# Nanobody mutants against a clostridial CobW/HypB/UreG domain

The target is a CobW/HypB/UreG nucleotide-binding domain-containing protein from Clostridium.

Target sequence: MRADLEIVCGFIEAGKTAFINALNELTKIKDEDTFIILTEDGHSKIEENSKEYKVIYFNDDISLIASKIKVAICQYKPYKIIIEYNGTYTMEEFYKTYAETLNKYCRLKCVYYIINGRTFLYYFKNLSELFIPYIENSNLILINNCKEITNKEIDEIYHIISSINYSGHILFSDDNSAILNELRKSNLFLNNKYRKIKMNFRKRFN

Starting nanobody, numbered sequentially along the chain: QVQLVESGGGLVQPGRSLRLSCAASGYILRFGESAWYRQAPGKQRELVASIFGESYTRYADSVKGRFTISRDNGKNTVYLQMNSLKPEDTAVYYCNVGAEEYWGQGTQVTVSS

All complexes described here are computer models, so structures and binding outcomes alike are predictions, not measurements.

## CDR2 and the target's strand region

The first mutant is Y56V, in the binder's CDR2. Y56 lies against target C146, F172, S173 and D174, and hydrogen-bonds to D174. The mutant is predicted to bind worse than the starting design, which is kept. No reliable pose emerges. Valine is short and has no hydroxyl, so it probably cannot both cover this surface and bond to the aspartate.

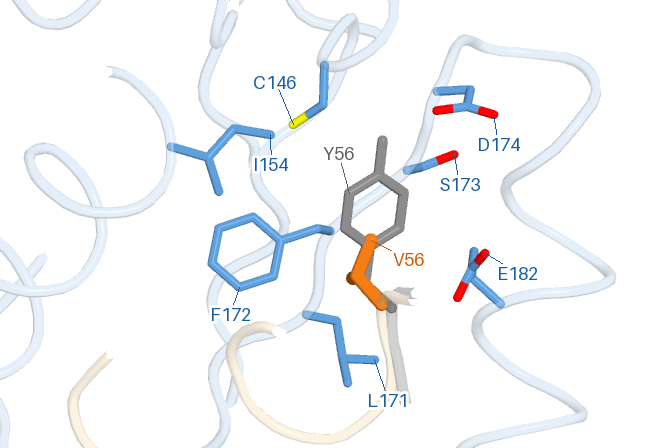
Y56V overlaid on the earlier pose near target C146, F172 and D174, with the old side chain gray, the new one orange and target residues blue. The close-ups each come from a single predicted structure, whose polar contacts are dashed; the text counts only contacts that most of the models share.

E54K reverses the charge of a CDR2 residue that only grazes target L171. Predicted affinity falls, and the swap is dropped. The mutant cannot be placed with confidence, and the faint original contact does not explain why.

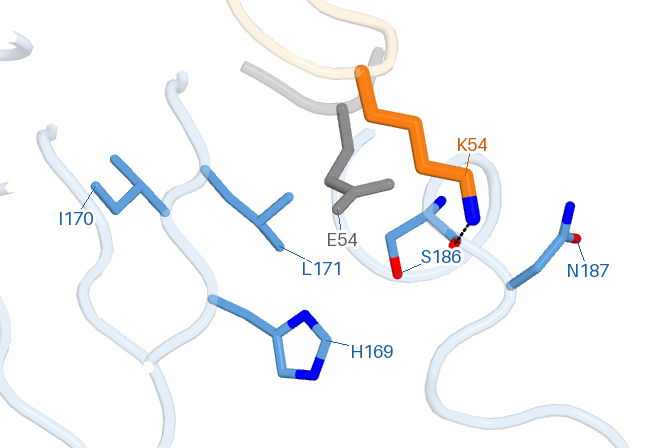
E54K beside target H169, I170 and L171.

The next mutant combines F52H and R58S. Binder F52 rests on target N151, I154 and F172, while R58 hydrogen-bonds to N151 and the backbone of C146 and I149. The modelled interface deteriorates, leaving the starting design in front. The pose is uncertain. Histidine is more polar than phenylalanine and serine lacks arginine's reach, so either swap could be responsible.

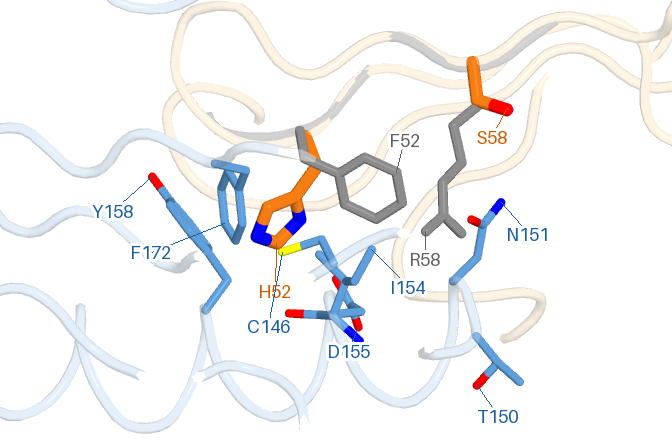
F52H and R58S overlaid on the earlier pose, near target C146, N151, I154 and F172.

G32S, in CDR1, comes with Y56E. Binder G32 just brushes target D155 and Y158, and Y56 spans the surface from C146 to D174. This pair is predicted to bind worse and is set aside. It yields no dependable pose. Glutamate would put a negative charge near target D174, a plausible cost, though the serine may contribute too.

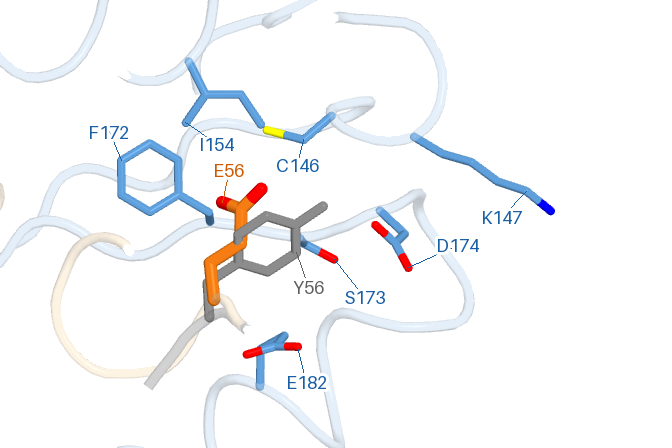
Y56E overlaid on the earlier pose, facing target C146, F172 and D174.

## CDR1 and CDR2 around target I154 and Y158

R30S shortens a CDR1 residue that makes only glancing contact with target Y158. Predicted affinity rises, and this becomes the best design so far. S30 touches Y158 just as lightly, so the contacts do not account for the gain.

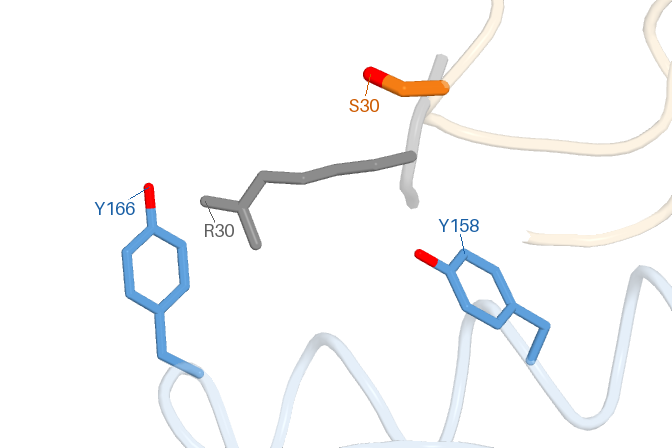
R30S near target Y158 and Y166.

On that background, F52Y adds a hydroxyl to a binder ring that now meets target N151, I154, D155 and F172. The mutant is predicted to bind much worse, so phenylalanine stays. No convincing pose is found. The largely nonpolar patch at I154 and F172 may offer neither room nor a partner for the hydroxyl.

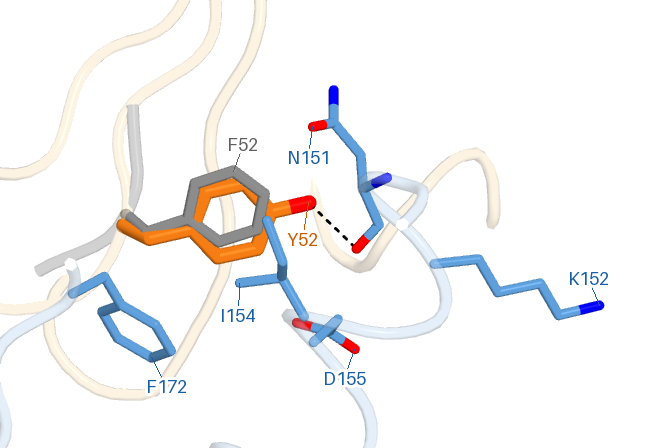
F52Y among target N151, I154, D155 and F172.

Y56D replaces the binder tyrosine that covers target C146, F172 and S173 and bonds to D174. The modelled interface deteriorates sharply, and the swap is discarded. Its pose is unresolved. Aspartate probably gives up the ring's packing while setting like charges side by side.

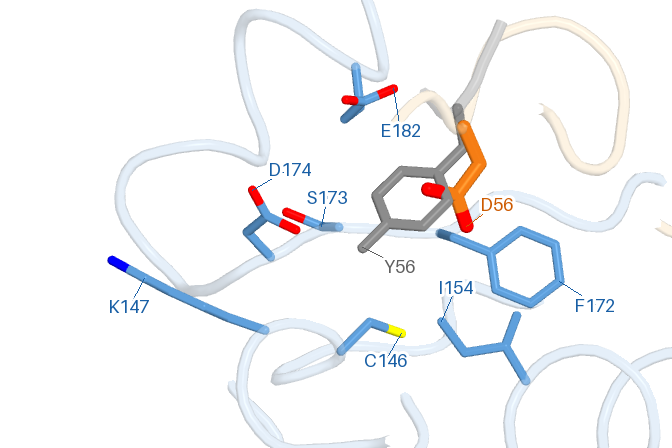
Y56D overlaid on the earlier pose, near target F172, S173 and D174.

E33N and F52I are tried together. Binder E33 lies against target D155 and bonds to it through its backbone, while F52 sits on N151, I154, D155 and F172. Predicted affinity rises greatly, and both swaps join R30S in the best design so far.

N33 keeps the same contacts without a negative charge beside D155. I52 leaves N151 and picks up Y158, a fitting neighbor for a branched hydrocarbon. Elsewhere, binder E54 gains a hydrogen bond to target H169 and packing on L171, and Y56 trades its packing on C146 and D174 for I154. Charge relief and a better nonpolar fit are both plausible, but the two swaps cannot be credited separately.

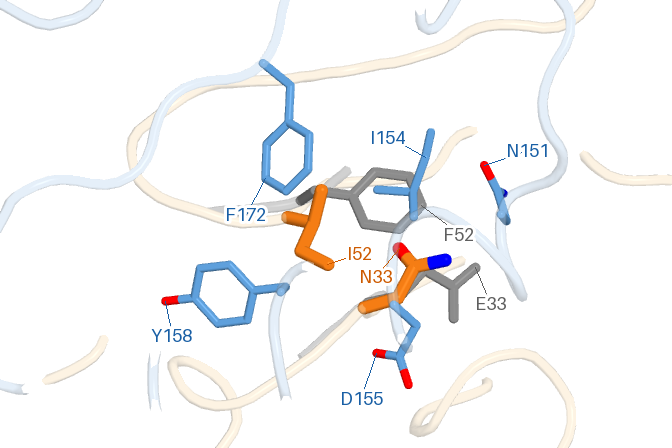
F52I and E33N facing target I154, D155, Y158 and F172.

## CDR2, from target N151 to K185

S50L and S55Q enlarge two binder serines. S50 hydrogen-bonds to target N151, and S55 leans on K185 and bonds to it through its backbone. The result is predicted to bind far worse than the best design so far, and both serines stay. L50 hardly reaches N151. Q55 bonds to E182 and contacts K185 and S186, but the backbone bond to K185 is gone. The new contacts apparently fail to repay the lost bonds, though the blame cannot be divided.

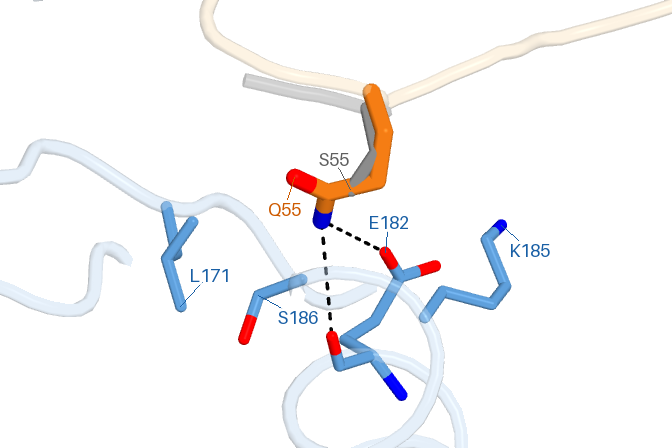
S55Q beside target E182, K185 and S186.

Y27F is paired with Y56W. Binder Y27, in CDR1, has no lasting contact with the target, whereas Y56 packs against target I154, F172 and S173 and bonds to D174. Predicted affinity falls steeply, and neither swap is kept. The model settles on no trustworthy pose. Tryptophan is aromatic but bulkier and lacks the hydroxyl, which makes it the likelier cause, although Y27F could alter the shape of CDR1.

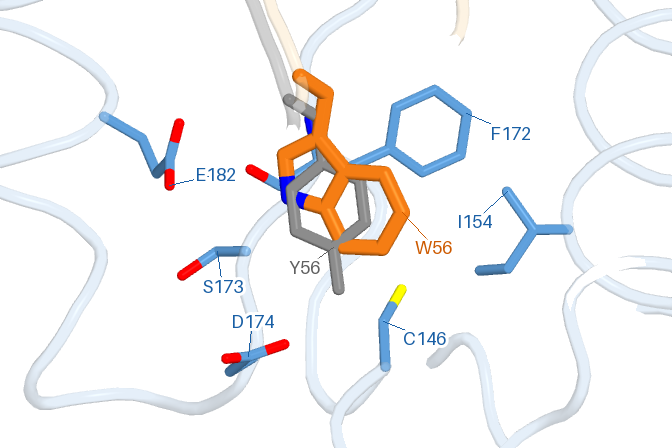
Y56W near target I154, F172 and D174.

## The target's 146–151 stretch

The next swaps are S30M and R58Y. The backbone of binder S30 now bonds to target Y158, and R58 ties together N151 and the backbone of C146 and I149. The modelled interface deteriorates badly, so the pair is abandoned. No firm pose is obtained. A rigid tyrosine is unlikely to reproduce arginine's spread of hydrogen bonds, but methionine's share is unknown.

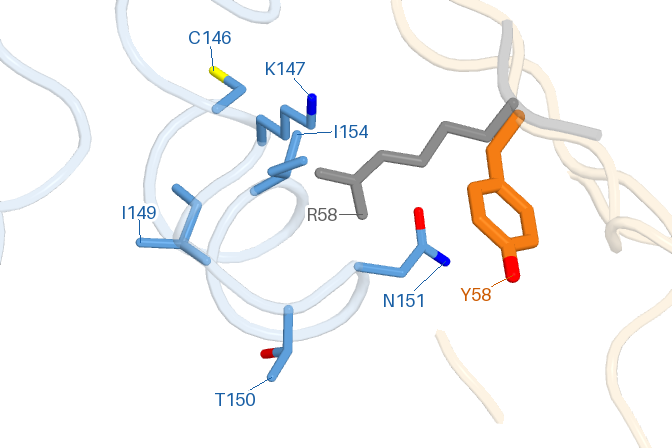
R58Y beside target C146, I149 and N151.

R58K alone keeps the positive charge on the binder residue that bonds to target C146, I149 and N151. It is predicted to bind worse, and arginine remains. K58 still bonds to the backbone of C146 and I149 and touches I154, but loses the bond to N151. Charge alone seems insufficient: arginine's broad guanidinium group can bridge partners that lysine's amine does not reach together.

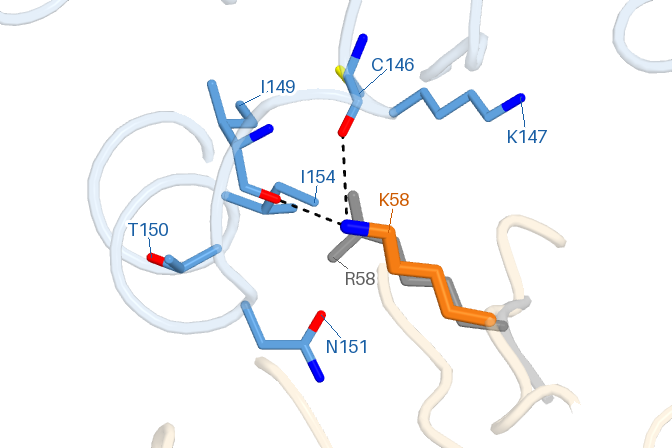
R58K facing target C146, I149, N151 and I154.

## The CDR2 turn

G53P stiffens the binder's loop at a glycine that lightly touches target Y158 and I170. A large fall in predicted affinity follows, and glycine is retained. P53 presses on Y158, and binder N33 gains a bond to target N151. However, the binder loses the S30 backbone bond to Y158 and the packing of I52 on D155 and E54 on L171. Proline's restricted backbone probably pulls neighboring residues out of place.

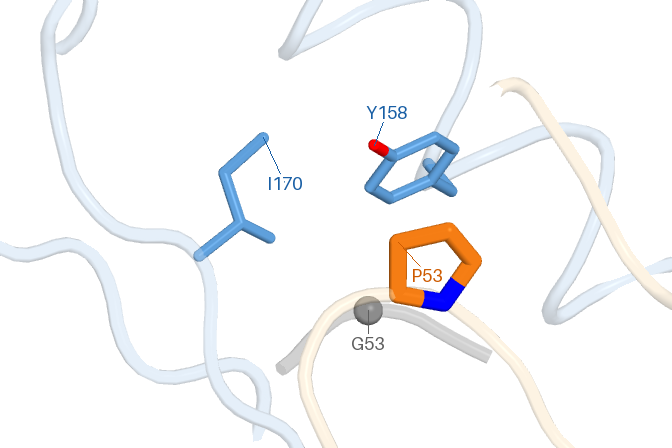
G53P between target Y158 and I170.

E54N accompanies a second try of Y56D. Binder E54 bonds to target H169 and lies against H169 and L171, while Y56 covers I154, F172 and S173 and bonds to D174. The mutant is predicted to bind much worse and is not carried forward. Its placement is unreliable. Y56D was already very costly alone, so this says little about asparagine at 54.

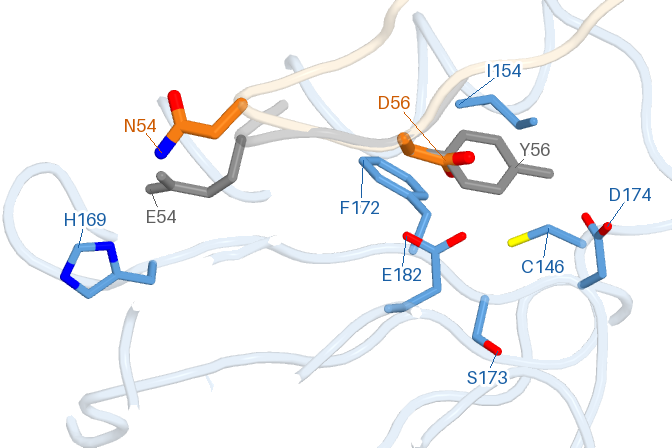
Y56D and E54N overlaid on the earlier pose, near target H169, F172 and D174.

## The target's helix face and its surroundings

N33Y and A99Y put tyrosines into CDR1 and CDR3. Binder N33 contacts target D155 and bonds to it through its backbone, and A99 sits against K152 and D155. The modelled interface improves, making this the best design so far.

Y33 packs against N151 and D155 and now bonds to N151 instead of D155. Y99 spreads over N151, K152 and D155. In the binder's CDR2, E54 gains a backbone-to-backbone bond with target I170 and contact with L188, and S55 bonds to the backbone of E182. The S30 bond to Y158 and the I52 contact with D155 are lost. The rings probably help by covering more of the exposed helix, but neither is tested alone.

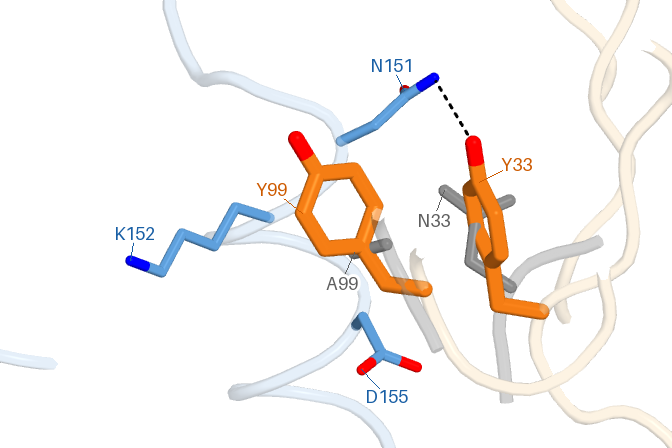
A99Y and N33Y against target N151, K152 and D155.

G32W is combined with Y56I. Binder G32 only skims target Y158, and Y56 packs against I154, F172, S173 and D174 while bonding to D174. Predicted affinity falls heavily, and both swaps are rejected.

The pose shifts. W32 occupies target I154, D155, Y158 and F172, while I56 contacts C146, F172, S173 and D174 without the hydrogen bond. Binder F31 gains contact with target L171 and S186, and the E54 backbone bonds to E182. But Y33 loses its bond to N151 and its packing on D155, and I52 leaves Y158. Tryptophan may be crowding the patch that I52 uses, though the missing tyrosine could matter as much.

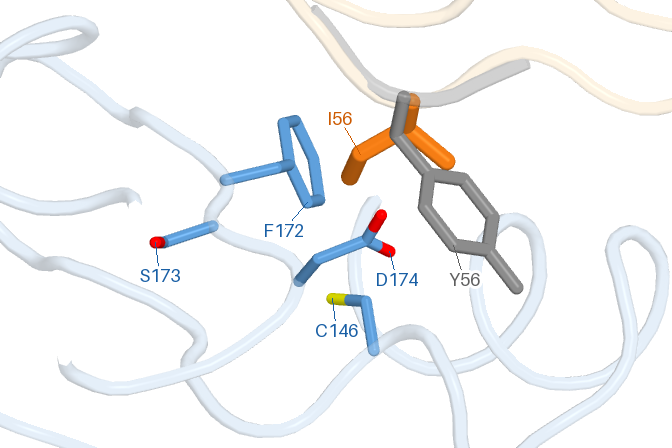
Y56I near target C146, F172, S173 and D174, with the old binder overlaid on the new pose.

## What this target wants from a binder

The best design overall carries R30S, E33Y, F52I and A99Y. It has a confidently modelled interface and is predicted to bind far better than the starting nanobody.

Final sequence: QVQLVESGGGLVQPGRSLRLSCAASGYILSFGYSAWYRQAPGKQRELVASIIGESYTRYADSVKGRFTISRDNGKNTVYLQMNSLKPEDTAVYYCNVGYEEYWGQGTQVTVSS

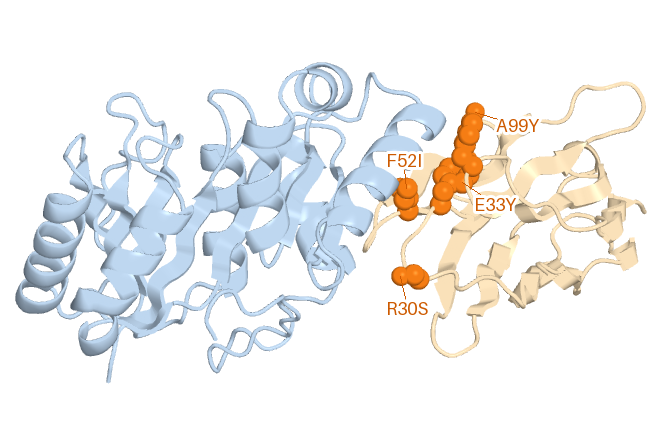
The whole final complex, with the target pale blue, the binder pale orange and side chains that differ from the start as orange spheres.

CDR2 carries most of the interface. The predictions favor tyrosine at binder position 56, with its ring over target I154 and F172 and a hydrogen bond to D174. They favor arginine at 58, bridging N151 and the backbone of C146 and I149. At 52 they favor a compact nonpolar side chain against target I154, Y158 and F172, with isoleucine succeeding alongside E33N.

The rest of the loop fares best unchanged: S50 bonding to target N151, a flexible G53, E54 along H169 to L171, and S55 against E182 and K185. On the helix, the models favor binder tyrosines at 33 and 99 as a pair, covering target N151, K152 and D155. They also prefer serine to arginine at 30.

The predictions argue against replacing binder Y56 or R58, a polar ring at 52, proline at 53 and lysine at 54. Acidic side chains facing target D155 or D174 also look unfavorable. Larger residues at binder positions 32, 50 and 55 are suspect, though they are tested only in combination.